Substitutions in a nanobody against a YchJ-like protein

The target is a YchJ-like middle NTF2-like domain-containing protein from Desulfovibrio. The site spans an exposed face of its beta sheet and the neighboring loops and helices toward the N-terminus. The binder is a 124-residue nanobody, numbered sequentially rather than by an antibody scheme. All structures and binding effects described here are computed, and none has been measured.

Target sequence: MTMPDTERIESTPELENTAACPCGSGKSYEECCAPYHEEKCWPQDTLTMLRTRYCAYAVGAWDYLEKTAWQSEDEEPVTAEMLKERSEGIDWLGLSILQSGRDEEEGCDYVDYMAAYVVDGVAREIGEHAYFKTVEDKLYYTGGVPLVREPVRREAPKVGRNDPCPCGSGKKYKKCCGKNA

Starting binder: QVQLQESGGGLVQAGESLRLSCAASGGTSSIKYMGWFRQAPGKEREFVASISVSDGSTYAMDFVKGRFTISRDNSKNTLYLQMNSLKPEDTAVYYCAAIRRARSRGSGGQYVYWGQGTQVTVSS

Co-folded model of the target and the binder:
Amino acid sequence: MTMPDTERIESTPELENTAACPCGSGKSYEECCAPYHEEKCWPQDTLTMLRTRYCAYAVGAWDYLEKTAWQSEDEEPVTAEMLKERSEGIDWLGLSILQSGRDEEEGCDYVDYMAAYVVDGVAREIGEHAYFKTVEDKLYYTGGVPLVREPVRREAPKVGRNDPCPCGSGKKYKKCCGKNA
Amino acid sequence: QVQLQESGGGLVQAGESLRLSCAASGGTSSIKYMGWFRQAPGKEREFVASISVSDGSTYAMDFVKGRFTISRDNSKNTLYLQMNSLKPEDTAVYYCAAIRRARSRGSGGQYVYWGQGTQVTVSS
């Protein structure tokens, strides 16, 4: 018999299931994102995928984040443990969805969003042009690129291989400034 | 239980100002941040601004930066949102929020308590 360890699964804290959902929908967590985090259903559109993933960061549903991320063989795997470790010390303040649509050139759907958070006592903002694709009839988050907006007095986000190049070209970092990295 | 009650909403003309208030009461010891969210007709609720309970530092999203100012009166447990240079796009129900650390079974969880909301309508 495997030893149950509900503390490793942080997907649905019992006391908080009736609290308002962190995604900002106005519904309770139990009626909004919890069914997705408990794998009772799978997001059928990009806005639902984005909100349920944001909520997963907020409540610690790391397994859900791993399962909904597309795992390319050409890149480092994204694991629940890695996501949990990278999220230490981050307090999420809120999410704003700016727009969504279809990127005909890339052949996939996208969502532009901004999220605010605090790390080491400093409030920061991250923007992402997030991509999604359907594989075998399931929607996945496939990565994103920093949302390129008018420069303001905010810290630049770290650039991943699949992120848009910070030079503003619209190309992925690995295909532009990160070509020889 | 954290209880939040908003007030100060109403109808104003574009370019005018409005000040929202949120009275907080109940068990507030685990609250790390207080903030404002808004929900326009037909849109998702979105984050506007927050203030840290511990040191009073503030943050506002770019779409309201320079126009909205969040503040808190610690002696009255009251959160404020001063809204200047209002635009029709600011029309929404504004919600006060308290953001707390979850009693984590594995760390990292957060939860939000909401007020009932107050309507702000900006006519052109």

At the start, the binder's framework, CDR1 and CDR2 cover the sheet around target Asp91, Leu93 and Ala116, while CDR3 extends to target Glu16 and Ala58. Each variant is compared with the template, meaning the best design so far. Substituted residues always belong to the binder.

The first variant has arginine in place of both Gly106 and Gly108 in CDR3. Gly106 has no steady contact, and Gly108 only grazes target Tyr57 and Ala58. This one is a keeper, predicted to bind better, and becomes the template. The pose shifts, Arg106 lies against target Arg8, and binder Gln110 gains packing on target Trp92, while Arg108 finds no lasting partner. Replacing two flexible glycines may restrain the loop, but neither substitution can be credited alone.

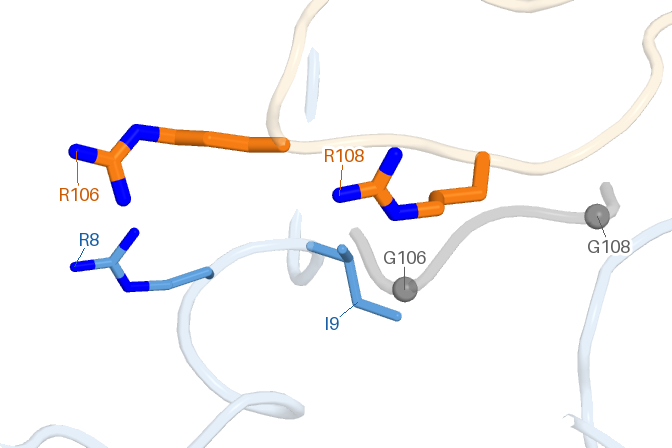
Arginines at 106 and 108 near target Arg8 and Ile9, with the old binder laid onto the new pose; old side chains are gray, new ones orange and target residues blue. Throughout, dashed lines are the polar contacts of just the one model drawn; only those that persist from model to model count as bonds in the text.

Next come histidine in place of Lys32 in CDR1 and tyrosine in place of Arg106. The lysine forms a salt bridge with target Asp91, and the arginine rests on target Arg8. The computed verdict is strongly detrimental, so the template stays. No reliable pose emerges. Histidine is shorter than lysine and mostly uncharged, so a lost salt bridge is a plausible cause, though the tyrosine may contribute.

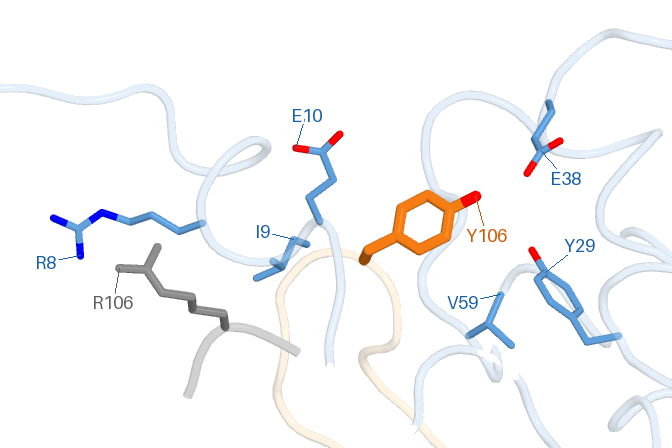
Tyrosine at 106, laid onto the earlier pose, with target Arg8, Ile9, Glu10 and Tyr29.

Now take tyrosine in place of Arg100 and isoleucine in place of Gly109, both in CDR3. Arg100, paired with target Glu16 at the start, has no steady partner in this template, and Gly109 brushes target Ala58 and Val59. The binder bearing this pair is predicted to engage less tightly than the template and is set aside. Its placement is too uncertain for contacts to explain the loss.

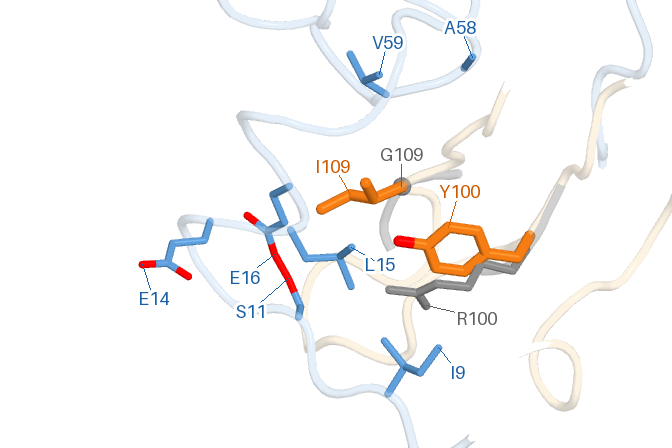
Tyrosine at 100 and isoleucine at 109, with target Glu14, Leu15, Ala58 and Val59.

Another variant has arginine in place of both Tyr59 in CDR2 and Gly109. Tyr59 lies on target Ala116, Ala123 and Glu125 and hydrogen bonds to that glutamate, while Gly109 skims target Ala58 and Val59. This variant is dropped, with much weaker predicted binding. Again the model finds no dependable pose. Arginine may cover the two alanines less well than a ring does, or position 109 may lack room for it.

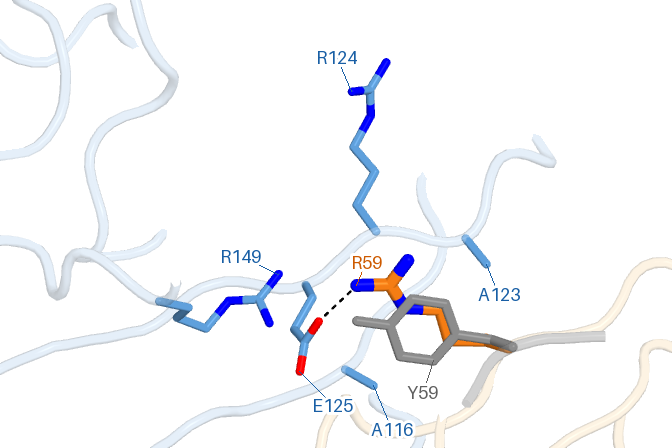
Arginine at 59, with target Ala116, Ala123, Arg124 and Glu125.

Tyrosine in place of Arg100, which still lacks a steady contact, is then tried alone. The computed verdict is beneficial, and this becomes the template. Tyr100 packs against target Glu14, and binder Tyr111 gains target Tyr29, although binder Met61 and Tyr113 lose contact with target Met114 and Ala19, respectively. The ring apparently offers a packing surface where the charge went unused. This result also points to Ile109 as the liability in the earlier pair.

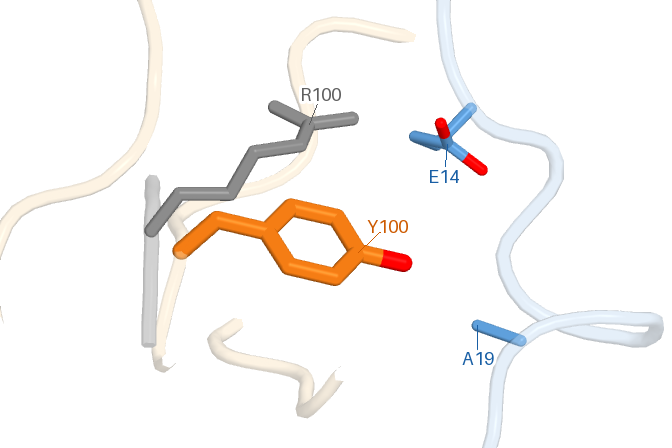
Tyrosine at 100, with target Glu14 and Ala19.

Consider glycine in place of Ser50, a CDR2 residue that touches target Leu93. This binder is expected to hold the target less tightly than the template and is not kept. Gly50 makes no steady contact. Removing even a small side chain probably leaves a gap beside the leucine, which binder Tyr33, Phe47 and Ile99 also surround.

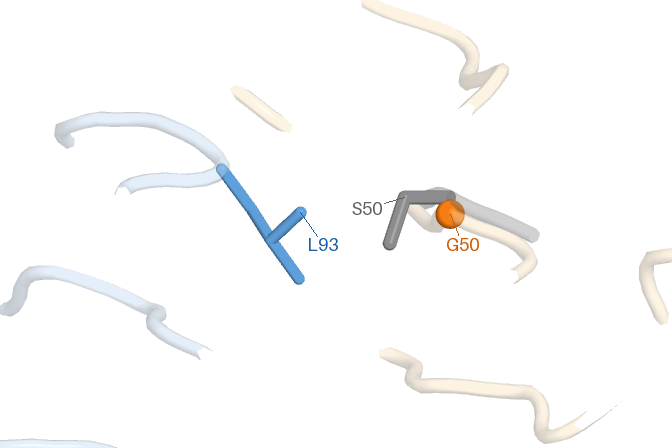
Glycine at 50, with target Leu93.

The following variant has phenylalanine in place of Tyr100 and glycine in place of Arg106. Tyr100 rests on target Glu14, while Arg106 by now only grazes target Asn17. The variant is kept as the template, with better predicted binding. The pose shifts, Phe100 settles on target Leu15, and Gly106 lightly touches target Ile9. Binder Ser30 and Ala102 gain packing on target Pro13 and Leu15, respectively, and binder Arg103 hydrogen bonds to the backbone of target Thr12. Binder Arg101 and Trp114 each lose a hydrogen bond to the target backbone. The benefit may come from a closer overall fit to the target's N-terminal loop.

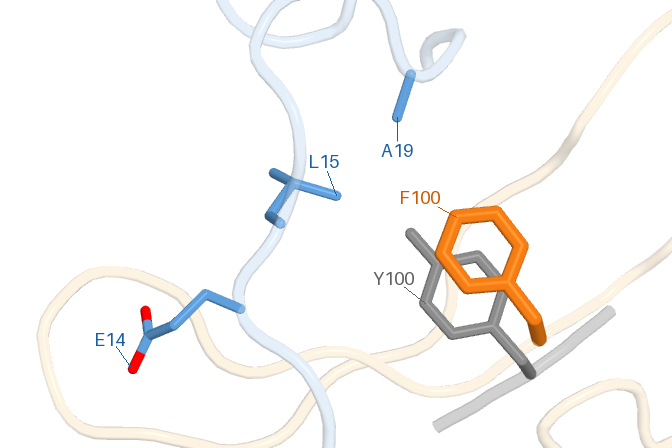
Phenylalanine at 100, with target Glu14, Leu15 and Ala19.

We turn to alanine in place of Ser30 in CDR1 and arginine in place of Tyr111 in CDR3. Ser30 touches target Pro13, and Tyr111 nestles among target Leu15, Pro22, Tyr29 and Val59. The prediction is strongly unfavorable, and the template stands. Ala30 has no steady contact, Arg111 packs only on target Ala19, and binder Arg103 loses its bonds to target Thr12, Pro13 and Glu14. A charged, flexible side chain is probably a poor match for the largely nonpolar pocket the tyrosine fills, though the two substitutions are not separated.

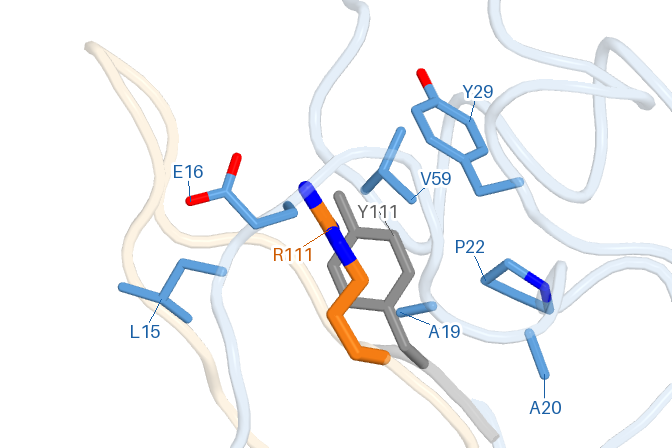
Arginine at 111, with target Leu15, Ala19, Pro22, Tyr29 and Val59.

Also in CDR3, a variant has isoleucine in place of Ala102 and asparagine in place of Val112. Ala102 sits on target Leu15, while Val112 packs on target Pro22 and makes a backbone hydrogen bond with target Ala20. This binder is modelled as engaging less tightly than the template and is discarded. Asn112 keeps the backbone bond but loses the proline, as might be expected of a polar replacement. Ile102 meets target Pro13 instead, and binder Ser30 and Phe100 lose their packing, which suggests crowding.

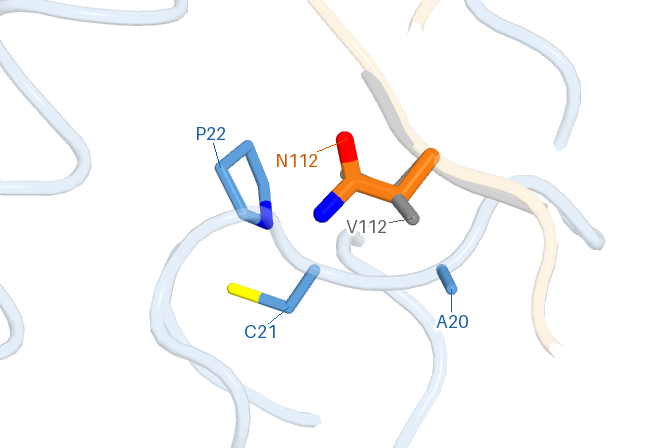
Asparagine at 112, with target Ala20, Cys21 and Pro22.

Now come phenylalanine in place of Tyr59 and tyrosine in place of Phe100. Tyr59 still covers target Ala116, Ala123 and Glu125, hydrogen bonding to the last, and Phe100 rests on target Leu15. This is a keeper, predicted to bind better, and it becomes the template. Phe59 gives up the hydrogen bond but retains the packing and adds target Arg124. Tyr100 only brushes target Leu15 and Ala19. Binder Trp114 regains a hydrogen bond to the backbone of target Cys21, while contacts with target Ala20 are lost. The ring at 59 seems to matter more than its hydroxyl, although the gain belongs to the pair.

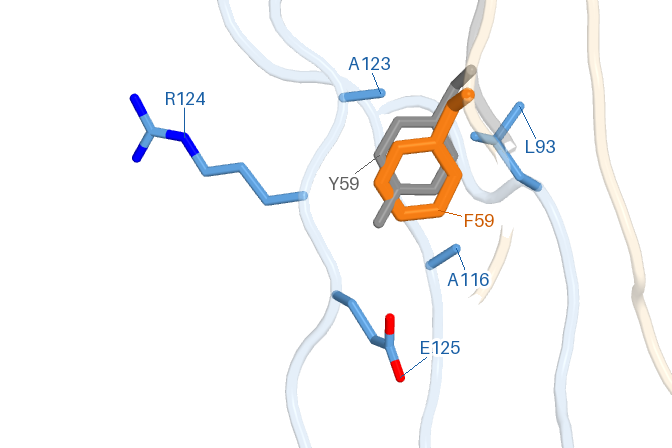
Phenylalanine at 59, with target Ala116, Ala123, Arg124 and Glu125.

The next variant has isoleucine in place of Phe59 and glycine in place of Ala102. Phe59 spans target Ala116, Ala123, Arg124 and Glu125, and Ala102 touches target Leu15. The computed effect is very detrimental, leaving the template unchanged. Ile59 no longer reaches Glu125, and Gly102 has no steady contact. Binder Arg103, Ser104 and Arg108 also lose contacts along the N-terminal loop. Both substitutions remove packing surface, so either could be responsible.

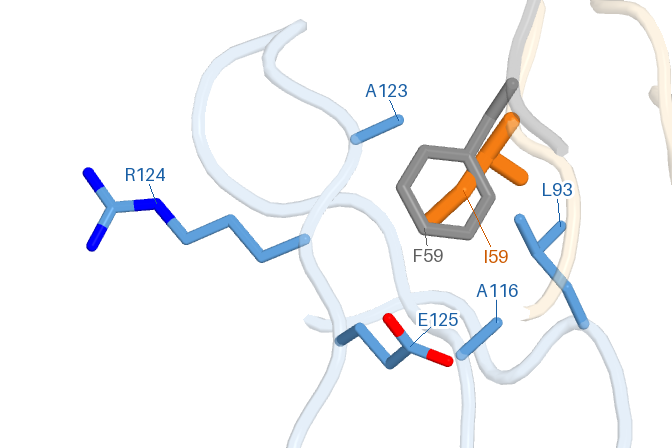
Isoleucine at 59, with target Ala116, Ala123, Arg124 and Glu125.

Glycine in place of Ala102 is also paired with tyrosine in place of Arg105 in CDR3. The alanine contacts target Leu15, and the arginine forms salt bridges with target Glu30 and Glu38. This binder is predicted to engage far less tightly than the template and is rejected. Tyr105 hydrogen bonds to target Tyr29 and packs on it and on target Val59 and Ala61, but both salt bridges are gone. Gly102 again lacks a partner, and binder Arg103 and Ser104 lose their hold on Leu15. The new packing apparently cannot offset the lost charge pairing and loop contacts.

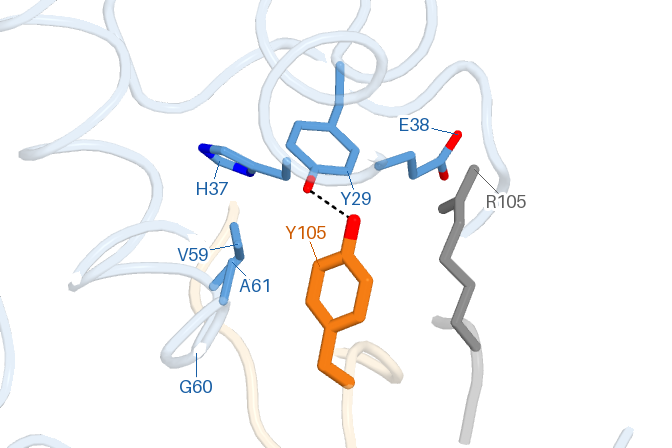
Tyrosine at 105, with target Tyr29, Glu38, Val59 and Ala61 and the old binder laid onto the new pose.

Leucine in place of Tyr111 alters only the residue lying among target Leu15, Pro22, Tyr29 and Val59. The variant is dropped, as its predicted binding is much worse. Leu111 makes no steady contact, the pose shifts, and binder Arg45, Ala102 and Arg103 lose contacts too. This single substitution isolates the importance of Tyr111. Since neither leucine nor arginine fills its place, the pocket probably needs a large flat ring rather than hydrophobicity or length alone.

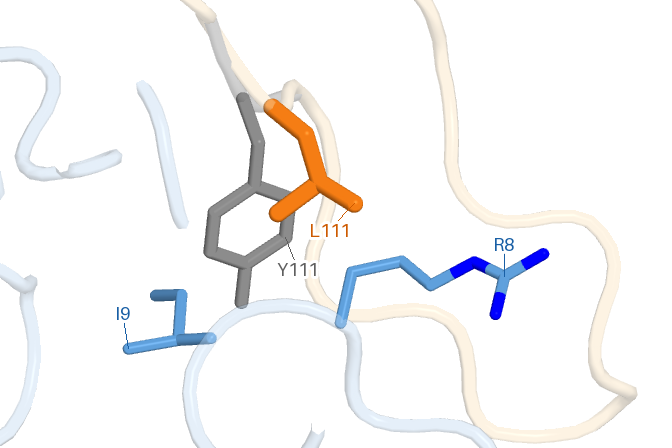
Leucine at 111, with target Arg8 and Ile9 and the old binder laid onto the new pose.

Then we have phenylalanine in place of Tyr33 in CDR1 and tryptophan in place of Phe59. Tyr33 hydrogen bonds to target Asp91 and packs on it and on target Leu93 and Val118. Phe59 covers target Ala116 and Ala123 through Glu125. The modelled verdict is detrimental, and the template is retained. Both new rings keep the same packing partners, but the bond to Asp91 disappears, as does a backbone hydrogen bond between binder Asp62 and target Glu125. The missing hydroxyl, the bulkier ring or both may explain the decline.

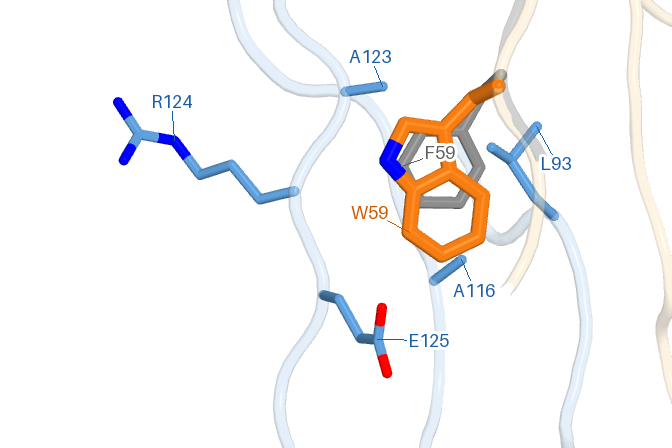
Tryptophan at 59, with target Ala116, Ala123, Arg124 and Glu125.

A further variant has asparagine in place of Lys32 and valine in place of Phe59. The lysine pairs with target Asp91, and the phenylalanine lies across target Ala116 and Ala123 through Glu125. This binder is expected to engage much less tightly than the template and is not carried forward. Asn32 has no steady contact, Val59 reaches only target Leu93 and Ala123, and binder Asp62 again loses its backbone bond. Losing a salt bridge and much of the ring's coverage together is the likely cost.

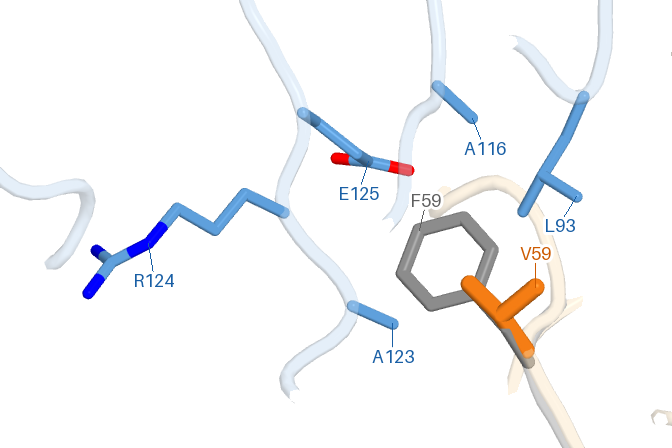
Valine at 59, with target Leu93, Ala116, Ala123 and Glu125.

The best design overall therefore differs from the start by phenylalanine in place of Tyr59, tyrosine in place of Arg100 and arginine in place of Gly108, with Arg108 now packing on target Ile9 and Thr12. Its interface is modelled with confidence, and its predicted binding is far better than that of the starting binder.

Final binder: QVQLQESGGGLVQAGESLRLSCAASGGTSSIKYMGWFRQAPGKEREFVASISVSDGSTFAMDFVKGRFTISRDNSKNTLYLQMNSLKPEDTAVYYCAAIYRARSRGSRGQYVYWGQGTQVTVSS

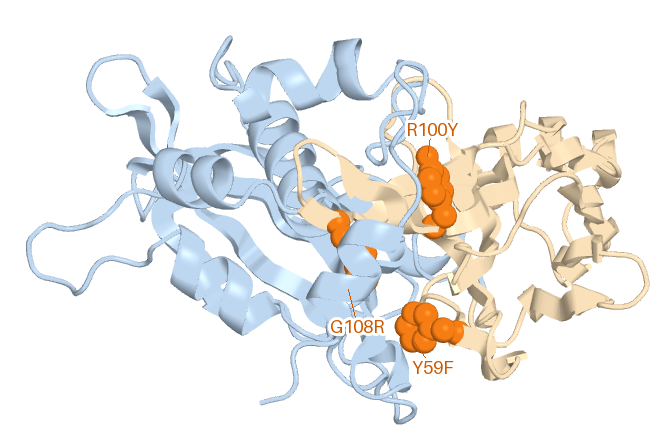
The whole final complex, with the target pale blue, the binder pale orange and side chains that differ from the start as orange spheres.

On the target's sheet, the predictions favor a binder that surrounds Leu93 and meets Asp91 with positive charge and a hydrogen bond donor. Binder Tyr33, Phe47, Ser50 and Ile99 do the first job, and Lys32, Arg101 and Tyr33 the second. A six-membered aromatic ring at binder position 59 suits the patch from target Ala116 to Glu125.

In CDR3, they favor tyrosine at 111 for the pocket of target Leu15, Pro22, Tyr29 and Val59, with an aromatic residue at 100, alanine at 102 and valine at 112. Binder Arg103 holds the target's N-terminal loop, and Arg105 pairs with target Glu30 and Glu38. The clearest things to avoid are replacing the ring at 111 and removing the side chain at 50. On the weaker evidence of paired substitutions, the predictions also disfavor losing the charge at 32 or 105, dropping the hydroxyl at 33, using aliphatic, charged or oversized residues at 59, resizing Ala102, and adding bulk at 109.